How can a binder cover exposed hydrophobic side chains when acidic ones lie among them? That is the problem at this site on a carbonic anhydrase from Methanococcoides, where methionine, proline and aromatic rings share the surface with glutamate and aspartate. The binder is a nanobody, numbered sequentially rather than by an antibody scheme. Structures and outcomes are all computed, so every verdict on binding is a prediction.

Target sequence, possibly one domain of the enzyme: MEGRPYSVYVGERVSIAHQSQIHGPAAVCDDAFLAMQTLVFNANVGKGSVLEPKSGAFGVDIPENRYVPAGMMITKQEDADALPEIFEGYFFEKTNRDVVSVNIELAKGYREKSEK

Starting nanobody: QVQLVESGGGLVQPGGSLRLSCAASRSITDNDFVGWYRQAPGKERESVASHIVGRSPGYADSVKGRFTISRDNAKNTVYLQMNSLKPEDTAVYYCTTWIARTMRRSWGQGTQVTVSS

Modelled complex:
Amino acid sequence: MEGRPYSVYVGERVSIAHQSQIHGPAAVCDDAFLAMQTLVFNANVGKGSVLEPKSGAFGVDIPENRYVPAGMMITKQEDADALPEIFEGYFFEKTNRDVVSVNIELAKGYREKSEK
Amino acid sequence: QVQLVESGGGLVQPGGSLRLSCAASRSITDNDFVGWYRQAPGKERESVASHIVGRSPGYADSVKGRFTISRDNAKNTVYLQMNSLKPEDTAVYYCTTWIARTMRRSWGQGTQVTVSS
Repeated sequence: MEGRPYSVYVGERVSIAHQSQIHGPAAVCDDAFLAMQTLVFNANVGKGSVLEPKSGAFGVDIPENRYVPAGMMITKQEDADALPEIFEGYFFEKTNRDVVSVNIELAKGYREKSEK
Repeated sequence: QVQLVESGGGLVQPGGSLRLSCAASRSITDNDFVGWYRQAPGKERESVASHIVGRSPGYADSVKGRFTISRDNAKNTVYLQMNSLKPEDTAVYYCTTWIARTMRRSWGQGTQVTVSS
């Protein structure tokens, strides 16, 4: 975590769904997905990782390419390190890409409309 | 904690089949993770087949269509059916679980699979 003690970093192609909160010092790295009602509190979420609905990370570093099951709060680093890896066919595997793709199409549509 | 014991490895010719078994010391239930990983000499351990109980399983691209993960609830046993084996499948295969209620990851001891002509 680089920068000021209470800063929040959000990487590229990150989606954060409704009612989620990030409280610094924190980082949510490239391609991560925070589903609804998730919490990142003084924690880092590694590249491509997923916080399922109502899950969270408190004072830990979530390694890359992992998921936190719905309703689970990770508070110990050993528990973070033990999380299962995302695999092809995982339910939320492509959710972030789908959300990012839709937002790009919407932005393009608005731009084209306003240029008329 | 879950104790895991693999069996069923061995030497097989290319194109052959093996079924690996992983006996678990306790029941594996919904939202738990089970998987098979492998490690060839000089390489990092890699995921082969993964299954979140109650959901569809997933497979590494290199084994899709050839390998199938399954479970026998009555025996607390996880299987990996390996068909059309290739020399590049040669590795130590590890069974692993992650139990959601305890957040504990467990690994088996590994079983050697050697595919050689």

At the start, the binder's Phe33, Ser50 and Ile52 gather around target Phe87, while its Trp98 lies against target Pro69, Met72 and residues 82 to 84. Every change is made in the binder, and each design is compared with its parent, the best design so far.

What follows from Phe33→Tyr in CDR1 with Ala100→Arg in CDR3? Predicted binding is much weaker. In the parent, Phe33 rests on target Pro84 and Phe87, and Ala100 grazes target Met72. The new design cannot be placed reliably, so its contacts are unknown and neither change can be singled out.

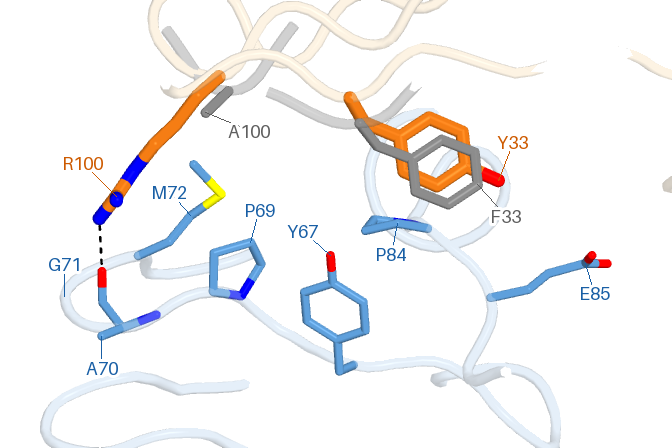
Phe33→Tyr and Ala100→Arg near target Pro84 and Met72, with old side chains gray, new ones orange and target residues blue. Here and below, any dashes link polar atoms that lie close in one sampled model; some don't hold up in repeat predictions, and the text doesn't count them.

What if Phe33→Tyr is paired with Ile52→Asp in CDR2? Predicted binding is improved, and this design becomes the parent. Tyr33 keeps the ring's contacts with target Pro84 and Phe87. Asp52 still meets target Phe87 but loses isoleucine's contacts with Tyr67 and Tyr90, while binder Arg55 gains one with target Phe91. The shorter side chain may let CDR2 settle differently, though the credit belongs to the pair.

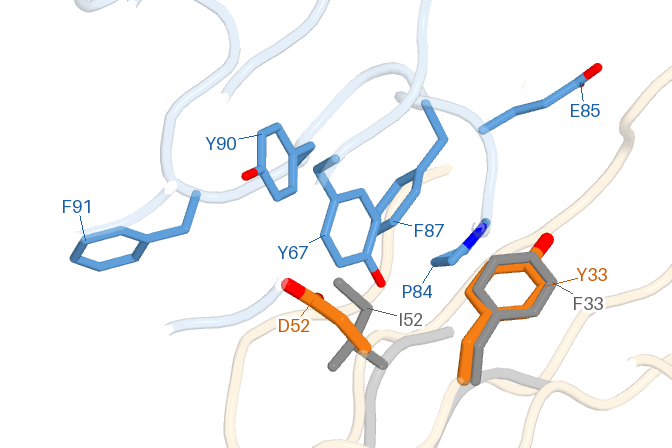
Ile52→Asp and Phe33→Tyr beside target Tyr67, Pro84, Phe87 and Tyr90.

How does Arg55→His in CDR2 fare alongside Arg104→His in CDR3? The predicted effect is strongly negative, with no dependable model of the complex. Arg55 forms a salt bridge with target Glu52 and leans on Phe91, whereas Arg104 has no lasting contact. Histidine is shorter and mostly neutral, so losing that bridge is the likelier cause.

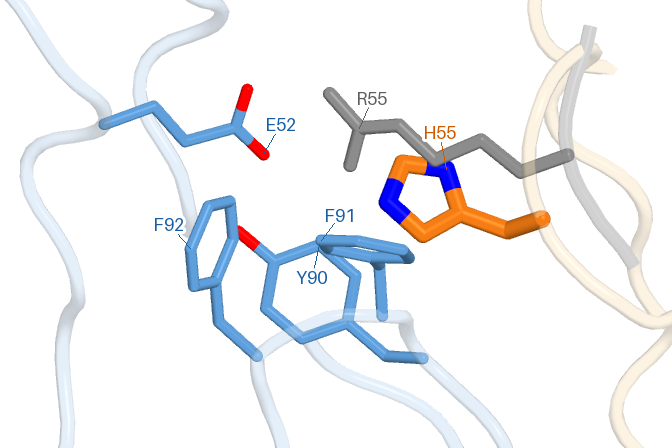
Arg55→His near target Glu52 and Phe91.

What do Ala100→Arg and Met103→Arg, both in CDR3, do together? Predicted binding is essentially unchanged, and the parent stays. Arg100 lies against target Met72 and hydrogen-bonds to the backbone of Ala70. Arg103 gives up methionine's contact with target Ile74 but adds a salt bridge to Asp79 and a hydrogen bond to the Met73 backbone. These added bonds bring no net gain, so a cost may be offsetting them.

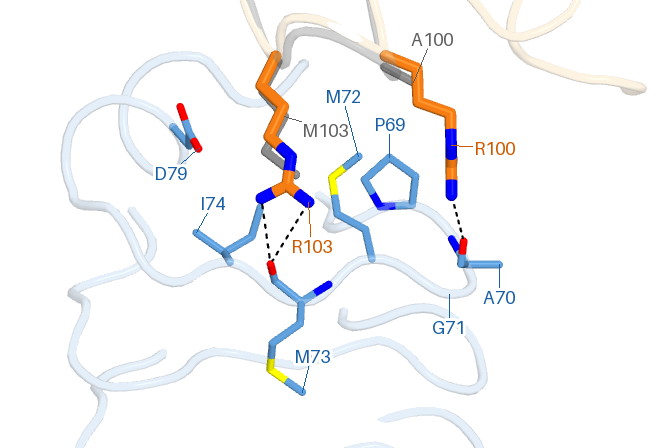
Met103→Arg and Ala100→Arg beside target Ala70, Met72, Met73 and Asp79.

What about His51→Phe in CDR2 with Arg105→Asn in CDR3? This is a far poorer predicted binder, and its position on the target is uncertain. In this parent, His51 only brushes target Phe87, and Arg105 only brushes target Ala82, Leu83 and Pro84. Such light contacts do not explain the loss.

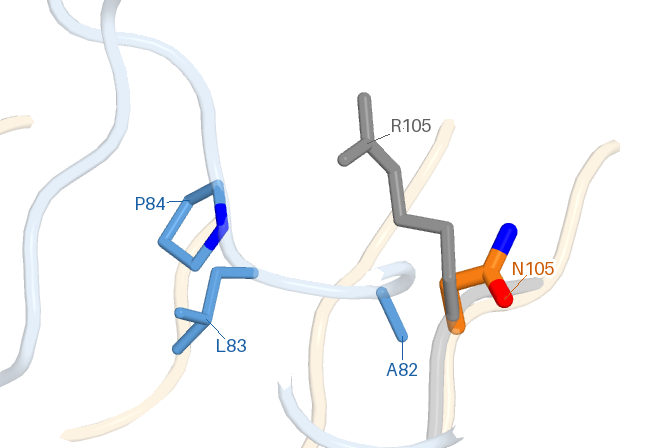
Arg105→Asn near target Ala82, Leu83 and Pro84.

What does Ala100→Arg do alone? Predicted binding is sharply reduced, and no trustworthy complex emerges. A small side chain at the edge of target Met72 becomes long and charged, which may crowd the loop. Since the design that also carries Arg103 holds level, that second arginine probably compensates.

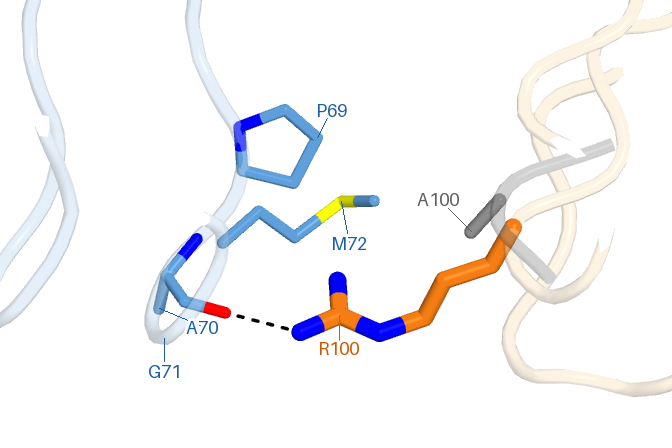
Ala100→Arg near target Pro69, Ala70 and Met72.

How does CDR2 respond to Asp52→Pro with Pro57→Gly? Predicted binding is far weaker, with no settled placement. Asp52 contacts target Phe87, and Pro57 skims the same ring. Proline restricts the backbone and glycine frees it, so either change could reshape the loop.

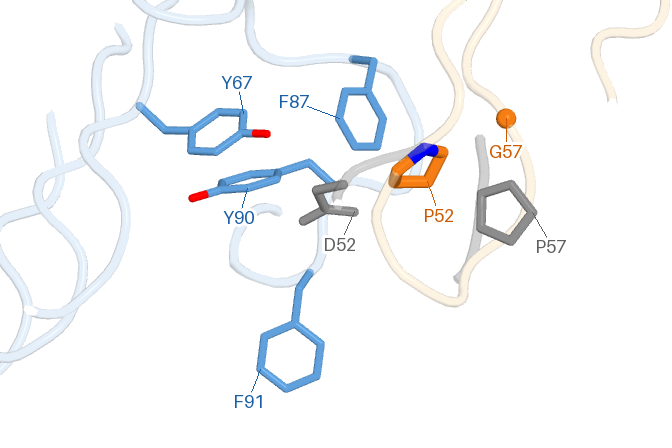
Asp52→Pro and Pro57→Gly near target Tyr67, Phe87 and Tyr90.

What happens with Asp52→Ile and Ala100→Phe? The predicted effect is large and negative, leaving the contacts undefined. Isoleucine returns beside target Phe87, undoing half of the earlier pair, while a bulky ring replaces alanine near target Met72. Crowding at position 100 would fit the arginine result, but either change could contribute.

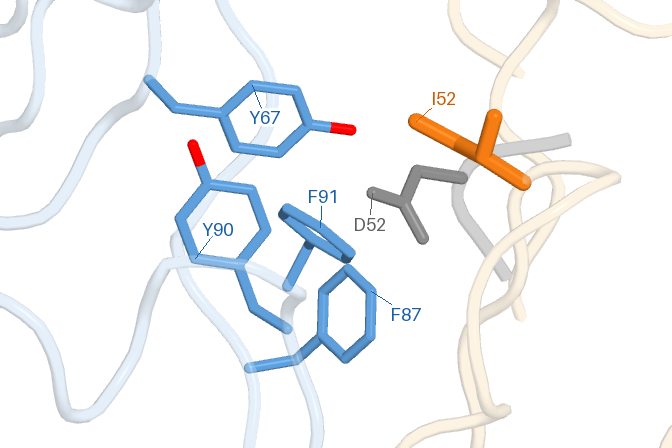
Asp52→Ile near target Tyr67, Phe87 and Tyr90.

Where does Arg105→Thr lead by itself? It gives a much poorer predicted binder that finds no reliable seat. Arg105 therefore seems to matter despite its faint contact with target residues 82 to 84. In the starting design it forms a salt bridge with target Glu85, so its charge and reach may be what threonine lacks.

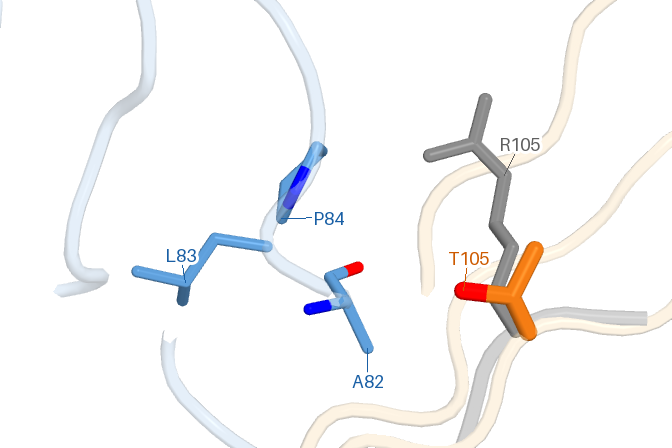
Arg105→Thr near target Ala82, Leu83 and Pro84.

And if Ser50→Ala in CDR2 accompanies Arg105→Thr? Predicted binding is again greatly reduced, and the complex is unresolved. Ser50 sits against target Phe87, and alanine removes its hydroxyl. Thr105 alone suffices for a large loss, so this says little about alanine except that it offers no rescue.

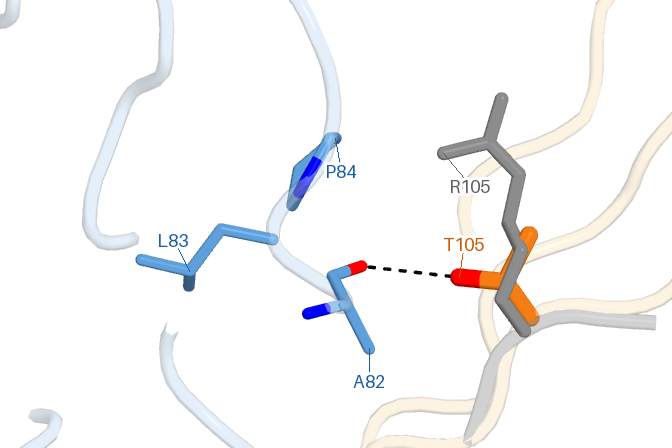
Arg105→Thr beside target Ala82, Leu83 and Pro84.

What comes of Ser50→His with Asp52→Val? Predicted binding is much weaker, without a credible bound arrangement. Both original residues are small, polar and in contact with target Phe87. Histidine adds bulk and valine adds branching, either of which might fit poorly around that ring.

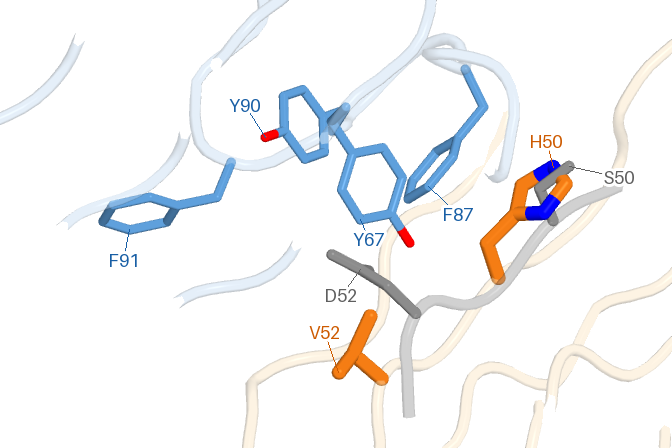
Asp52→Val and Ser50→His near target Tyr67, Phe87 and Tyr90.

How about Tyr33→Asn together with Met103→Leu? The predicted effect is heavily negative, and the new contacts cannot be read. Asparagine removes the ring covering target Pro84 and Phe87. Leucine is less flexible than methionine and may not follow it along target Met72, Ile74 and Asp79. The two costs cannot be separated.

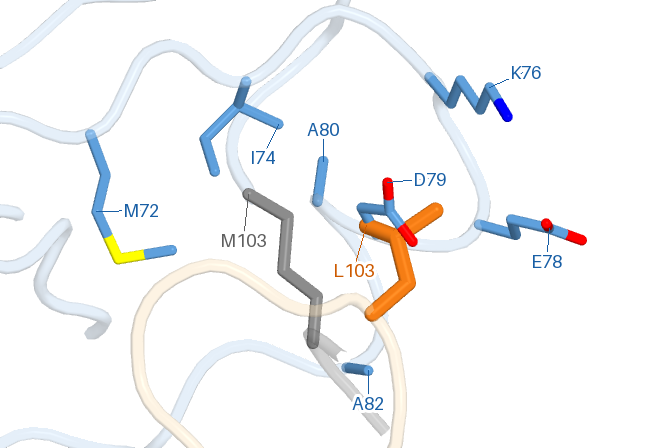
Met103→Leu near target Met72, Ile74 and Asp79.

What does Met103→Arg do on its own? Predicted binding is much stronger, and this design becomes the parent. Arginine loses the contact with target Ile74 but still lies along Met72 and Asp79, now with a salt bridge to Asp79 and a hydrogen bond to the Met73 backbone. It appears to suit this mixed surface because its hydrocarbon stem stands in for methionine while its charged tip finds polar partners. The same bonds form in the double-arginine design, where Arg100 apparently cancels the benefit.

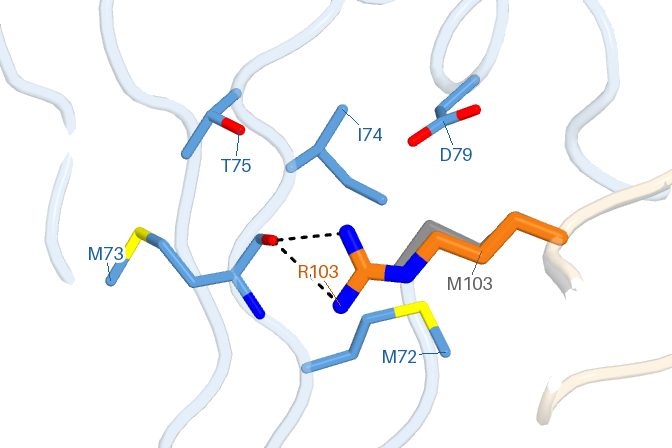
Met103→Arg beside target Met72, Met73, Ile74 and Asp79.

What is the effect of Arg55→Val with Arg105→Lys? Predicted binding is steeply reduced, with no convincing placement. In this parent, Arg55 pairs with target Glu52 and Arg105 with target Glu85. Valine cannot form a salt bridge, and lysine keeps the charge but offers fewer hydrogen bonds. Because both change together, whether lysine alone would serve remains open.

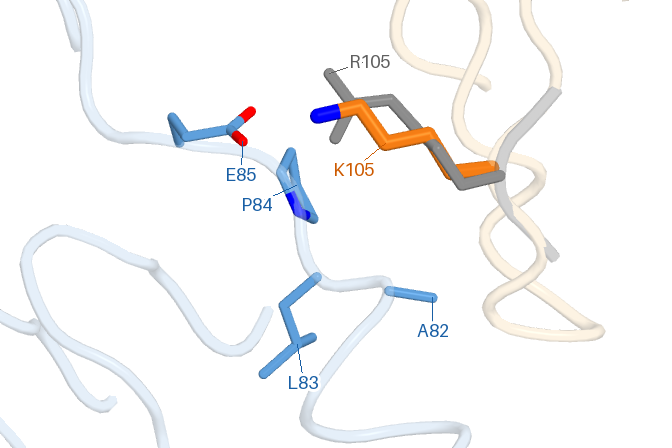
Arg105→Lys near target Ala82 and Glu85.

How do Ser50→Thr and Arg103→Tyr fare? The result is a far poorer predicted binder whose fit is uncertain. Threonine adds a methyl group beside target Phe87, and tyrosine cannot supply the charge that pairs with target Asp79. The lost salt bridge is a plausible cause, though crowding may contribute.

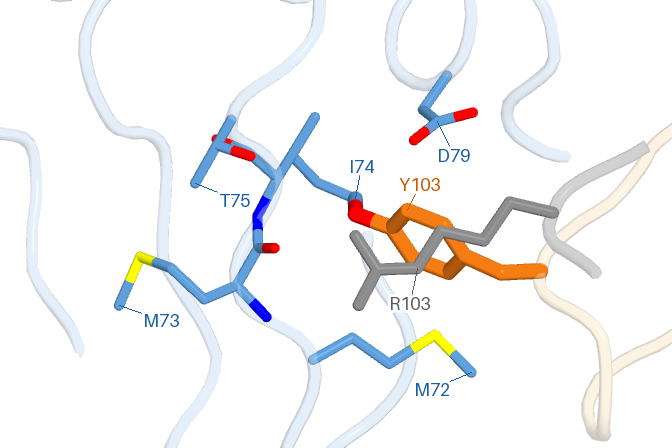
Arg103→Tyr near target Met72, Met73 and Asp79.

What if CDR3 takes Arg101→Gly and Arg103→Leu? Predicted binding is far weaker, and no firm complex forms in the model. Arg101 has no persistent target partner, although glycine could loosen the loop. Leucine's side chain can make neither of Arg103's bonds, to target Asp79 and the Met73 backbone, which probably matters more.

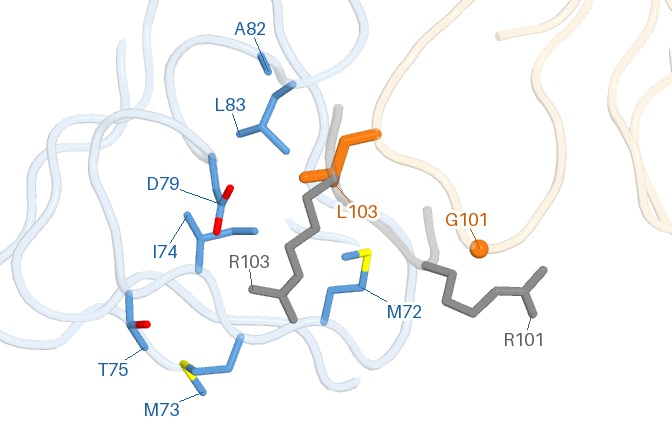
Arg103→Leu and Arg101→Gly near target Met72, Met73 and Asp79.

What results from Tyr33→Phe with Tyr59→Val in CDR2? The predicted effect is positive, and this design becomes the parent. Phe33 keeps the contacts with target Pro84 and Phe87 and adds Tyr67. Tyr59's backbone hydrogen bond with target Glu88 gives way to a glancing contact from valine, while binder Arg105 gains a hydrogen bond to the backbone of target Leu83. The interface may be seated slightly differently, but neither change is isolated.

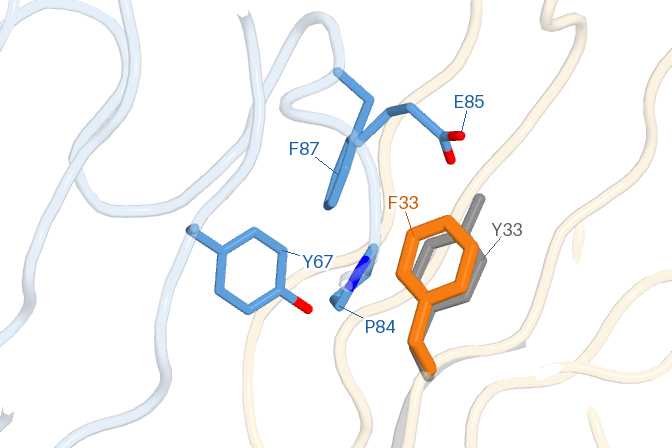
Tyr33→Phe beside target Tyr67, Pro84 and Phe87.

What do Ser50→Trp and Arg105→Tyr bring? Predicted binding is severely reduced, and the binding geometry is unclear. Tryptophan is far larger than the serine beside target Phe87. Tyrosine forfeits Arg105's salt bridge with target Glu85 and may disturb its contacts with Ala82 and Leu83. Either could account for the loss.

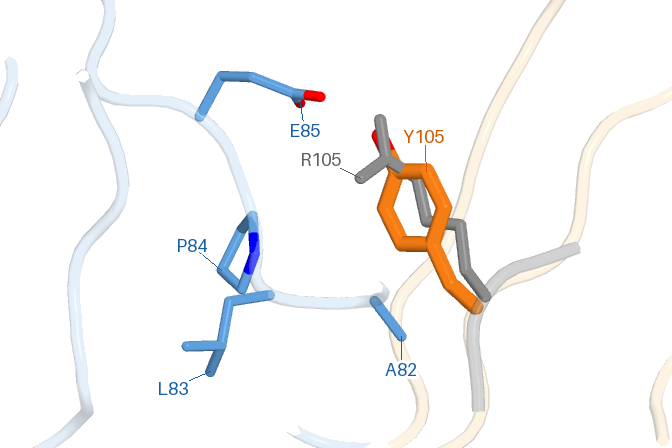
Arg105→Tyr near target Ala82, Leu83 and Glu85.

The best design overall carries Ile52→Asp, Tyr59→Val and Met103→Arg, with position 33 back at phenylalanine. It is a far better predicted binder than the start, and its interface is modeled with confidence.

Final nanobody: QVQLVESGGGLVQPGGSLRLSCAASRSITDNDFVGWYRQAPGKERESVASHDVGRSPGVADSVKGRFTISRDNAKNTVYLQMNSLKPEDTAVYYCTTWIARTRRRSWGQGTQVTVSS

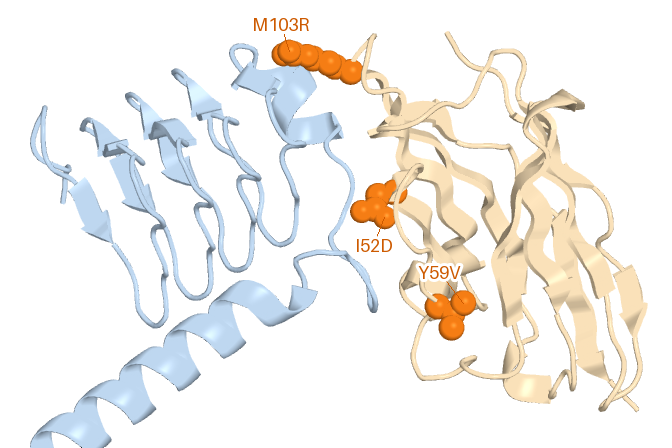
The final complex, with the target pale blue, the binder pale orange and side chains that differ from the start as orange spheres.

For this target, the predictions favor an aromatic center flanked by arginines. A ring at binder position 33 covers target Pro84 and Phe87, with small polar residues at 50 and 52 beside it, although these positions were only changed in pairs. Binder Trp98 spans the hydrophobic patch around target Met72, and binder Tyr37 hydrogen-bonds to target Glu85, but neither was varied. Arginines at 55, 103 and 105 meet target Glu52, Asp79 and Glu85 respectively, with single changes supporting 103 and 105.

The predictions argue against replacing those arginines and, less directly, against enlarging Ser50 or removing the ring at 33. They also favor keeping Ala100 small: arginine there makes extra contacts when Arg103 is present, yet lowers predicted binding with or without it. Positive charge seems to pay where it can reach a target carboxylate.